# A minibinder on the helical face of a DUF1987 protein

The binder covered a largely helical surface of a DUF1987 domain-containing protein from Bacteroidota, a patch of nonpolar side chains bordered by charged residues and polar loops.

Target sequence: MNALIIEPSDFSPKVVLDPTKNVFELSGESRPENTSKFYVPILQWLEQYQSVLYWEKDKFGQGAQRTFEFKFDYFNSTSAKFIMDVLMQLDKMAQEGYNINAKWHYDKRDEDMKESGEEFSKLLKKLPIEFVEI

Starting minibinder, 67 residues: RVVAILRNRRTNVFVIVYVDDDGDVHGLRFRDPRGFDDFDDAFVVDFDFDDDYEYAYDYYRRHVAPQ

Predicted starting complex, target first:
């Protein structure tokens, strides 16, 4: 499966979704002009990846642990909606038994980012989420 | 399924309103430290509400949303 790599801009985060290197990261600032245009490809990539994991489950069992890292400096309200969708898709994959977890990074001085991660965690049924202070 | 993003410009609080597969309404509450600088999204509505998202959504549905 091809990696999805998006370079950061002043308005949009860096995205690295690379199963071959086992690197999954969203980082930086998120306030894109067209939020759905930015995030829908990410959600579509994740749906395709879920299908890939289904077929790999027969070959490798649940496989190696796949850690999704969220390293946002800032996100606006429309981005938050799509970040919720990303986390819920990961939770769906975790509910299907795939070895997936998330790490939510926050600056020690950014209480709002920490609380945002805690708020998102209320929706997760199976996806383990770890809060990483930086 | 997200049905609304409710934004309070007085407090910089926003609430993502979500309806699950059972039809139950949920809300996630956030604070935007920069305030809200955009106006154009189909799900976004600005109004002054308390932090109780279910009350805010009921008020929005009855008095603000086009129906």
């Amino acid at each position: 499966m091809n990696a999805l790599i998006i370079e950061p801009s002043d308005f949009s985060p860096k995205v690295v979704l690379d199963p071959t290197k086992n690197v999954f990261e969203l980082s930086g600032e998120s306030r894109p002009e067209n939020t759905s245009k930015f995030y829908v490809p990410i959600l579509q990539w994740l749906e395709q990846y879920q299908s890939v994991l289904y077929w790999e489950k027969d070959k490798f069992g649940q496989g190696a642990q796949r850690t999704f890292e969220f390293k946002f400096d800032y996100f606006n309200s429309t981005s938050a909606k799509f970040i919720m969708d990303v986390l819920m898709q990961l939770d769906k994959m975790a509910q299907e038994g795939y070895n997936i977890n998330a790490k939510w990074h926050y600056d020690k001085r950014d209480e709002d980012m920490k609380e945002s991660g805690e708020e998102f965690s209320k929706l997760l049924k199976k996806l383990p989420i770890e809060f990483v202070e930086i | 399924r997200v049905v609304a993003i409710l934004r309070n410009r007085r407090t910089n609080v926003f609430v993502i309103v979500y309806v699950d597969d059972d039809g139950d309404v949920h809300g996630l509450r956030f604070r935007d430290p920069r305030g809200f600088d955009d106006f154009d999204d189909a799900f976004v509505v600005d109004f002054d509400f308390d932090d109780d998202y279910e009350y805010a959504y009921d008020y929005y549905r009855r008095h603000v949303a086009p129906q």

All structures here were computed, and every statement about binding rests on a predicted assessment of the interface, not on a measurement.

The binder's first two strands lay against the target's helical stretch from S77 to M88. Its third strand ran along the target's D112 to L123 and, with the following loop, reached target loop residues E29 and Y74. Each variant was made from the best design so far, the parent. Mutated positions always belong to the binder.

## The strands across the helices

The first variant combined I5T and F14L. I5 had rested against the target's S77, T78 and K81, and F14 against its S77 and A80. The pair was a downgrade to predicted binding. T5 hydrogen-bonded to K81 but left S77 and T78, while L14 reached only S77. New contacts elsewhere, including a salt bridge from binder D41 to K81, apparently could not make up for the smaller side chains.

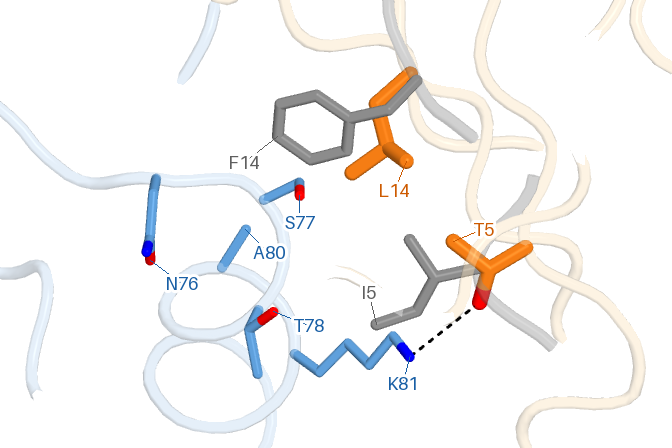
I5T and F14L near target S77, T78, A80 and K81, with old side chains gray, new ones orange and target residues blue. These views use one predicted model apiece and draw its polar contacts as dashes; the text goes by what most predictions agree on, which may be fewer bonds.

Next came F30M and D32N. F30 had lain against the target's S116, E119 and F120, while D32 touched and hydrogen-bonded to target Y74. Against the parent, this variant likely lost heavily on binding. It had no reliable modelled placement, and the loss could not be divided between the missing ring and the missing charge.

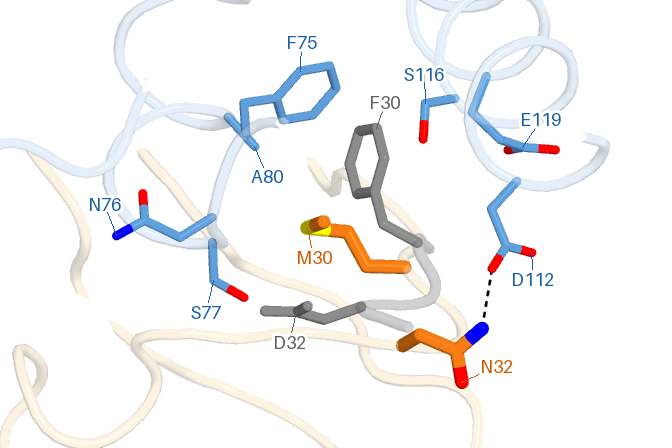
F30M and D32N near target N76, S77, S116 and E119.

I16L and G27F changed a residue seated on the target's A80 and K81 and a glycine that only grazed its E119. Together they likely favored complex formation, and the variant became the parent. L16 and F27 kept much the same contacts, while binder H26 gained target L123 and binder Y18 left M84. The sheet may have settled more comfortably, but neither mutation could be credited alone.

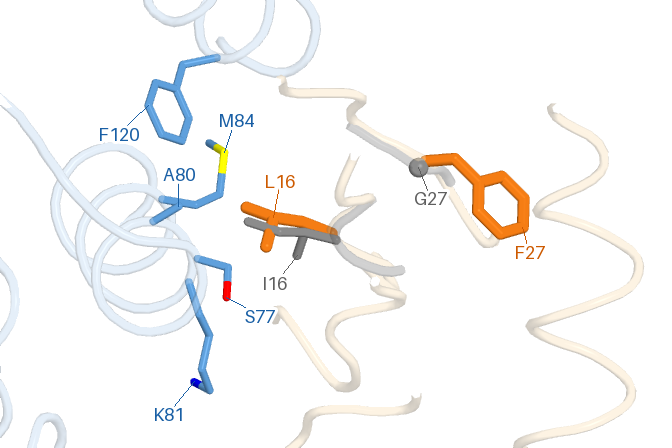
I16L and G27F, with target A80, K81, M84 and F120.

F14L was then paired with L28R. F14 had covered the target's S77 and A80, and L28 had sat among its M84, E119 and L123. The interface was predicted to bind far worse, and no dependable complex emerged. A charge between methionine and leucine would be costly to strip of water, though the lost ring at position 14 may also have mattered.

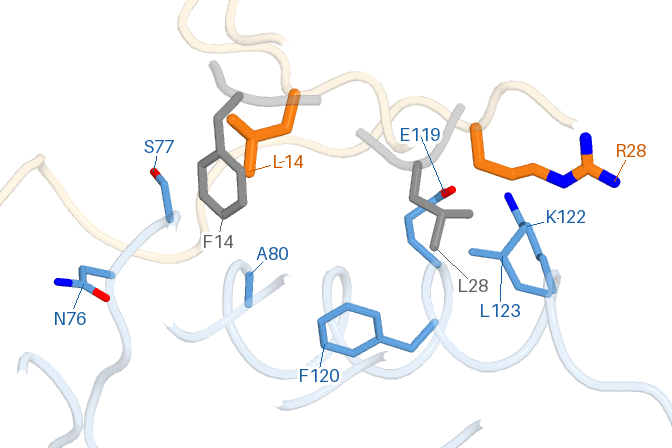
L28R and F14L near target S77, A80, E119 and L123.

R1K altered a residue with no persistent target contact, and L28E changed the same leucine between target M84 and L123. This variant was expected to show much weaker binding than the parent. Its position on the target was uncertain. The likelier culprit was the glutamate, which would bring a negative charge into a greasy patch beside target E119.

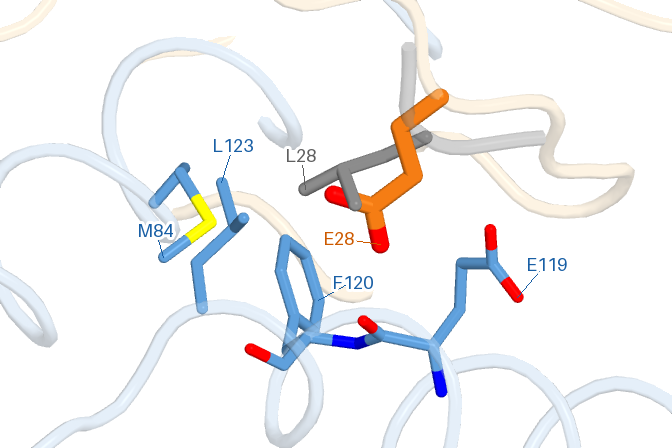
L28E, laid onto the earlier design's pose, with target M84, E119, F120 and L123.

I5P and D32Q replaced the isoleucine then touching target S77 and T78 and the aspartate bonded to target Y74. They amounted to a downgrade in computed binding. Q32 preserved the hydrogen bond, and binder D37 added another to Y74, but P5 touched only S77 and binder F43 left K81. Proline lacks an amide hydrogen and may have disturbed the strand, or the aspartate's charge may have been missed.

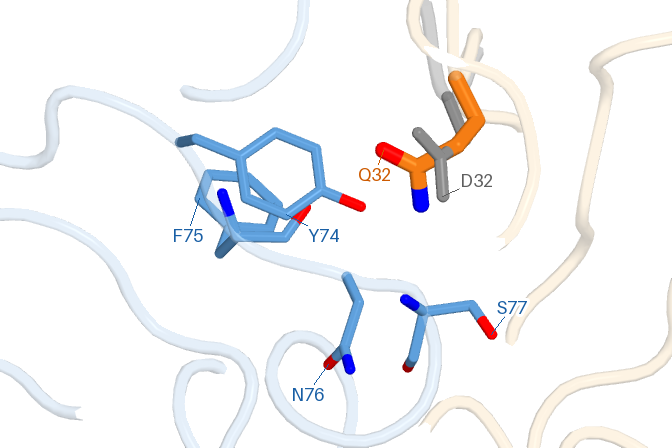
D32Q beside target Y74, F75, N76 and S77.

L28K, on its own, replaced the leucine touching target M84, E119 and L123. It likely lost to the parent on binding by a wide margin, and the binder could not be docked with any certainty. This isolated position 28. Even with E119 nearby as a possible partner, a charged side chain seemed unable to substitute for nonpolar packing.

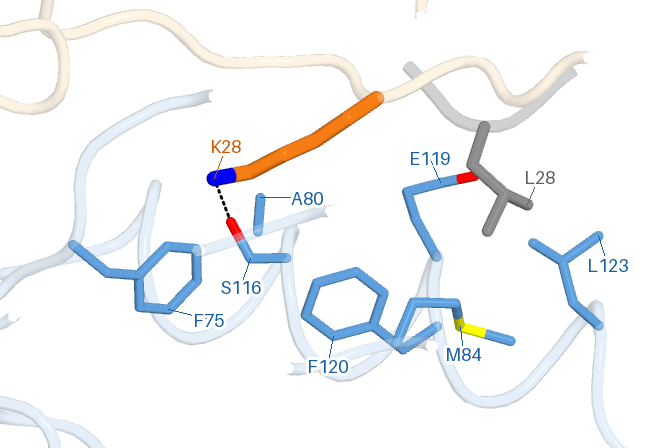
L28K among target M84, E119, F120 and L123.

F14Y and F43L changed the ring over target S77 and A80 and a loop residue leaning on target K81. They likely disfavored complex formation strongly, leaving no trustworthy arrangement to inspect. The added hydroxyl may have lacked room, or leucine may have been a poor stand-in in the loop.

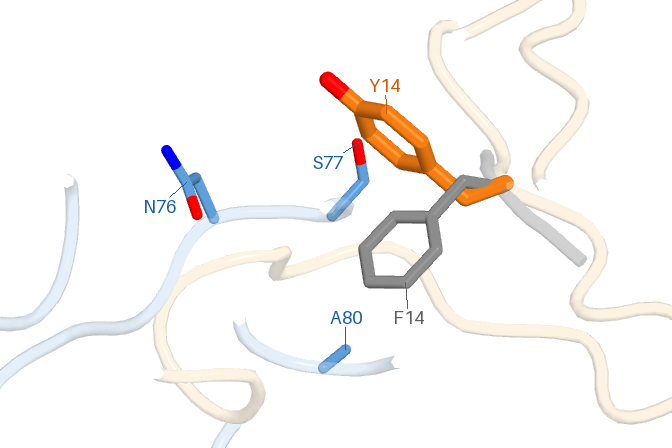
F14Y, laid onto the earlier design's pose, near target N76, S77 and A80.

## The third strand and its neighbors

R29Y changed a residue whose backbone hydrogen-bonded to target E119. The modelled interface bound about as well as before, and the parent was retained. Y29 made the same bond, and binder F39 picked up target P32. A main-chain interaction can survive a very different side chain, which probably explained the tolerance.

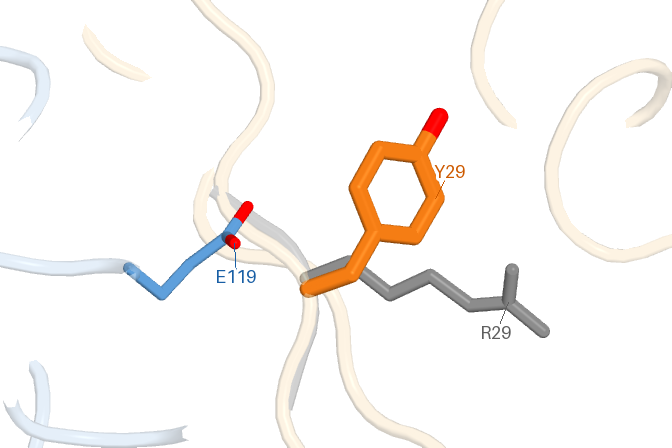
R29Y beside target E119.

D32V removed the carboxylate that hydrogen-bonded to target Y74. The variant was expected to show weaker binding than the parent. V32 touched Y74, N76 and S77 but could not form the bond. Binder L16 gained target M84 and F120, while F14 lost A80 and F30 lost S116. Nonpolar contact seemed a poor trade for aspartate at this polar edge.

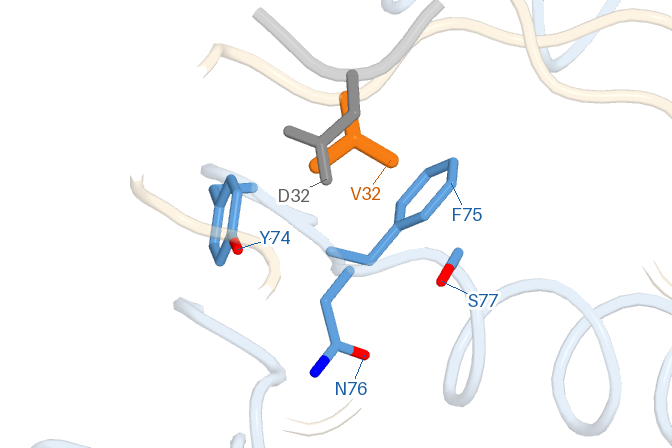
D32V near target Y74, N76 and S77.

F30L came with R34V. F30 had contacted target S116, E119 and F120, while R34 lay against target Y74 and formed a salt bridge with target E29, despite the like charge of target R31 nearby. The combination was a severe downgrade to predicted binding, with no credible binding geometry. Valine could supply neither arginine's reach nor its charge, although this variant alone could not assign the blame.

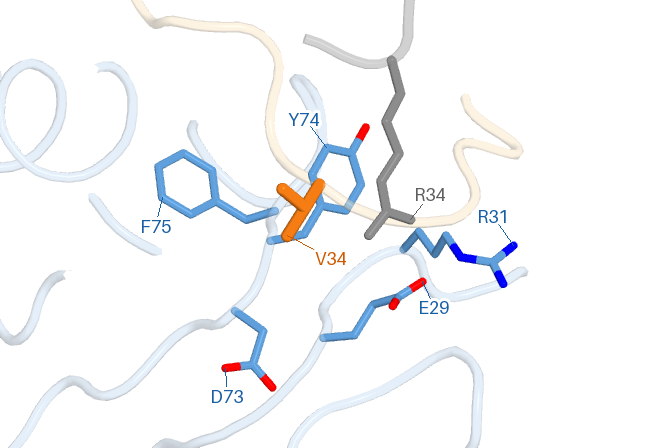
R34V, laid onto the earlier design's pose, with target E29, R31 and Y74.

R1K, again at a position without lasting target contact, was combined with L16G, at the leucine on target A80 and K81. Against the parent, this likely lost badly on binding. The prediction did not settle on a convincing complex. Glycine would leave a cavity and loosen the strand, making it the more plausible cause.

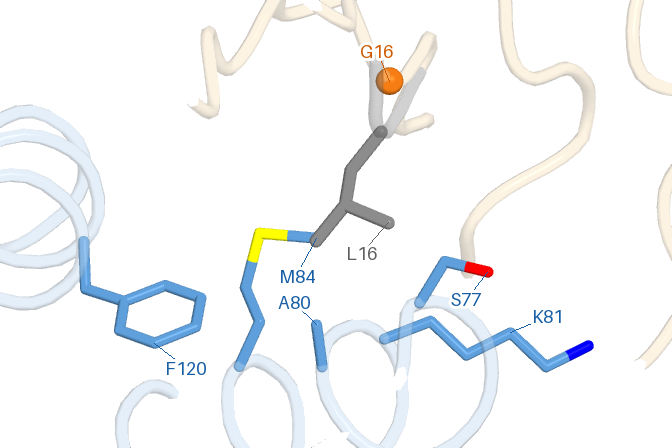
L16G near target A80, K81, M84 and F120.

F30L was then tried alone, replacing the ring against target S116, E119 and F120. It likely left complex formation essentially unaffected and was not carried forward. L30 kept S116 and F120 while losing E119, so an aliphatic side chain appeared sufficient. That pointed to R34V as the main liability in the earlier pair, unless the mutations interacted.

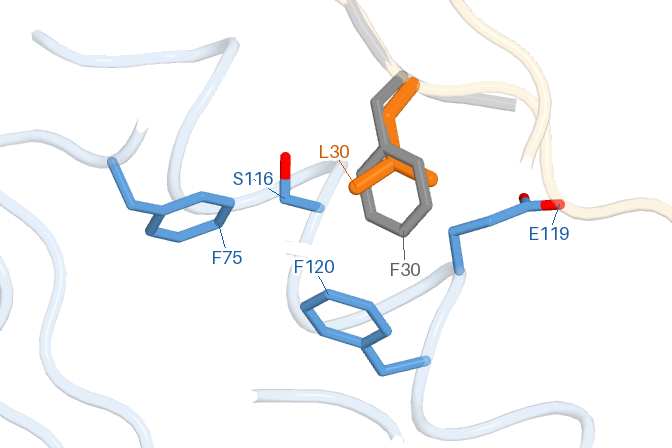
F30L with target S116, E119 and F120.

## The binder's loop and the rim of the site

F39T changed a loop residue that had no stable contact with the target. The interface was predicted to bind better, and this variant became the parent. T39 made no stable contact either, so the contacts did not explain the gain. An effect on the loop's own conformation was possible.

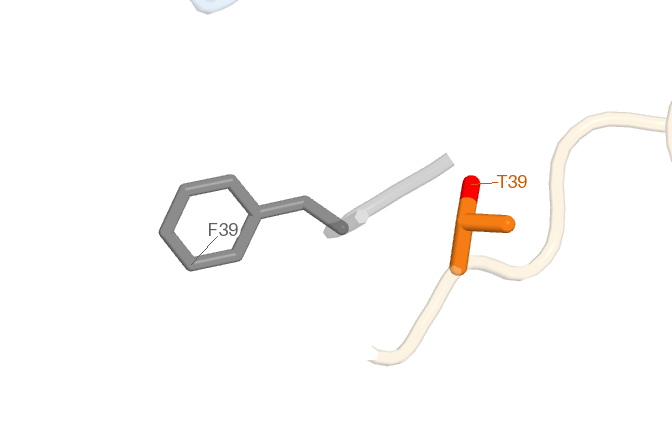
F39T, with the old binder laid onto the new pose and no target residue close enough to draw.

R29K and D37E were conservative mutations, the first at the backbone bond to target E119, the second at a loop position not consistently touching the target. The variant was expected to show stronger binding and took over as parent. K29 kept the bond and E37 still had no regular partner. Nothing in the contacts accounted for the improvement or separated the two mutations.

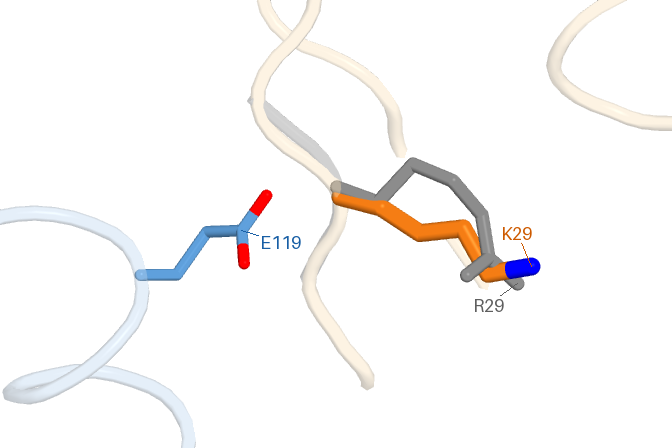
R29K beside target E119.

F14Y and D32L replaced the ring on target S77 and A80 and the hydrogen-bonding partner of target Y74. They were a large downgrade to modelled binding. The binder shifted, with Y14 keeping only S77 and L32 leaving Y74 for N76 and S77. Binder L16 slid from A80 and K81 to M84 and F120. Losing the polar anchor may have allowed this drift, perhaps helped by the bulkier tyrosine.

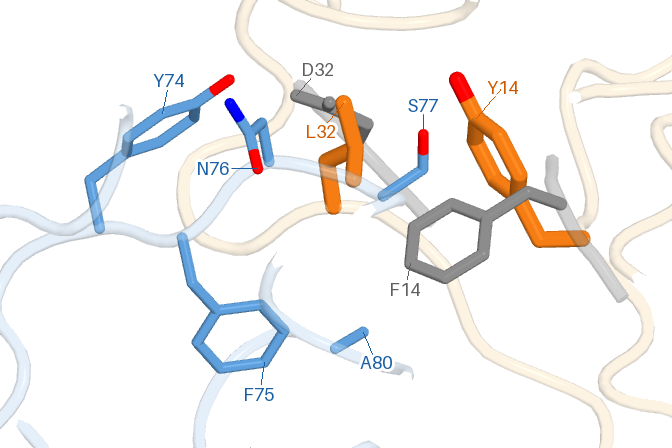
D32L and F14Y near target Y74, N76, S77 and A80.

R34G removed the arginine engaging target E29 and Y74, and Y53F changed a helix residue that just brushed target E119. The pair likely lost to the parent on binding, and by a lot. G34 had no salt bridge and scarcely reached Y74, while F53 had no sustained contact. As with R34V, the missing arginine was the natural suspect.

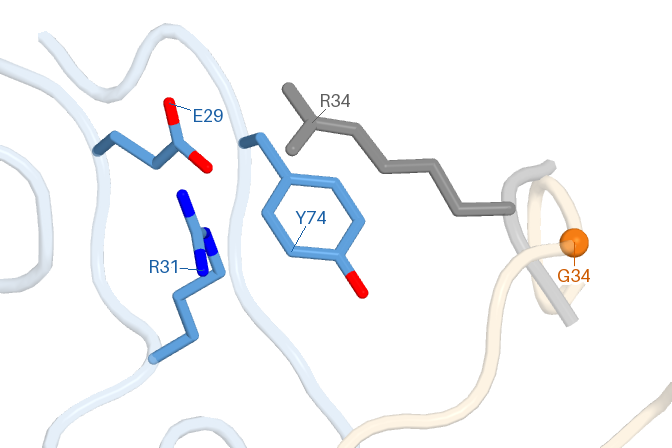
R34G with target E29, R31 and Y74.

## The methionine patch

V2I and Y18M changed a valine against target K81 and M84 and a tyrosine against target M88 and L123. They likely disfavored complex formation. I2 extended to M88, but M18 kept only L123. A flexible methionine may have covered this patch less well than a ring, or the larger isoleucine may have crowded it.

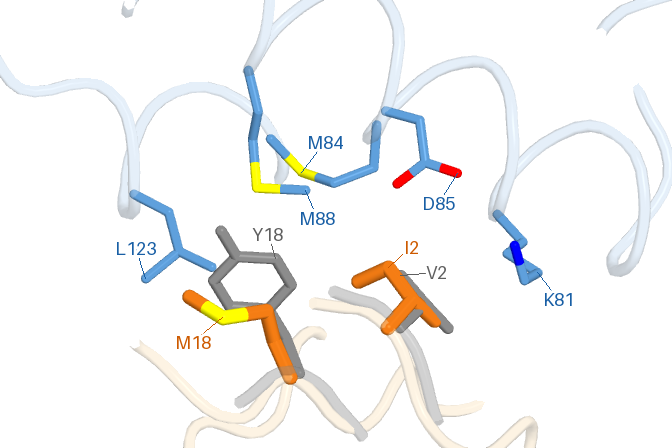
V2I and Y18M with target K81, M84, M88 and L123.

Y18H and L28I altered that same tyrosine on target M88 and L123 and the leucine among target M84, E119 and L123. The computed interface bound far worse. The binder moved, H18 exchanged M88 for M84, and I28 exchanged M84 for F120. Binder I5, F14 and L16 lost target T78, A80 and K81, respectively. Histidine's polarity or isoleucine's branching could have upset the fit.

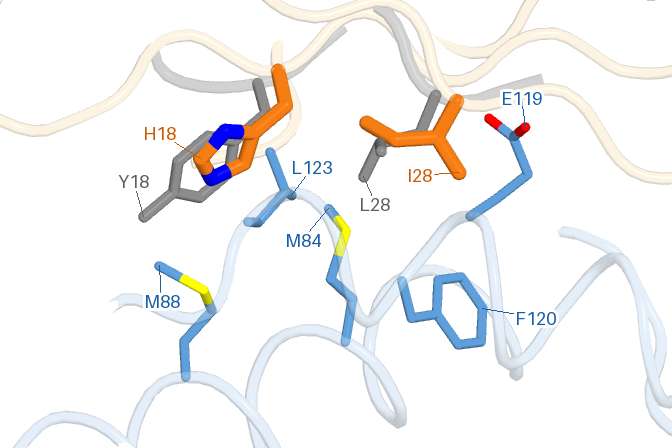
L28I and Y18H with target M84, M88, F120 and L123.

## What the target wants

The best design carried I16L, G27F, R29K, D37E and F39T. Its interface was modelled confidently, and its predicted binding was far better than the starting design's.

Final sequence: RVVAILRNRRTNVFVLVYVDDDGDVHFLKFRDPRGFEDTDDAFVVDFDFDDDYEYAYDYYRRHVAPQ

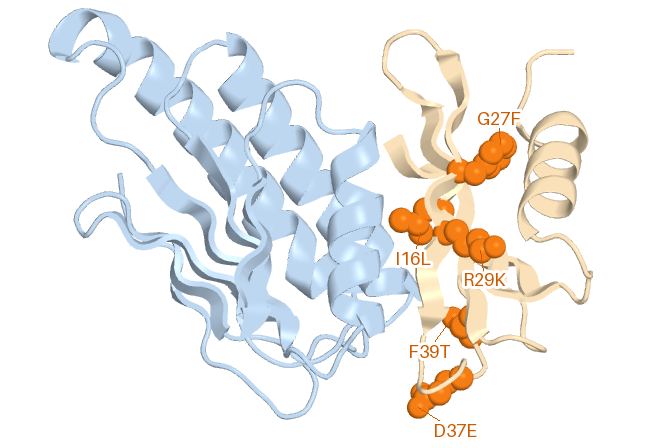
The whole final complex, with the target pale blue, the binder pale orange and side chains that differ from the start as orange spheres.

The predictions favored a nonpolar sheet across the target's helices. Leucine at binder position 28, against target M84 and L123, had the clearest support. Position 16 suited leucine over target A80 and K81, and position 30 accepted phenylalanine or leucine against target F120. Binder V2, I5, F14 and Y18 were best left alone, though each was changed only alongside another mutation.

At the rim, the predictions favored binder D32 bonded to target Y74 and binder R34 paired with target E29. The salt bridge from binder R31 to target D112 persisted but was never tested. Position 29 met target E119 through its backbone and tolerated different side chains.

The choices to avoid were charge at binder position 28, nonpolar residues at 32 and, on less direct evidence, glycine at 16 or a short side chain at 34. The predicted gains came from variants that preserved these anchors while making conservative swaps or changing positions with little direct contact.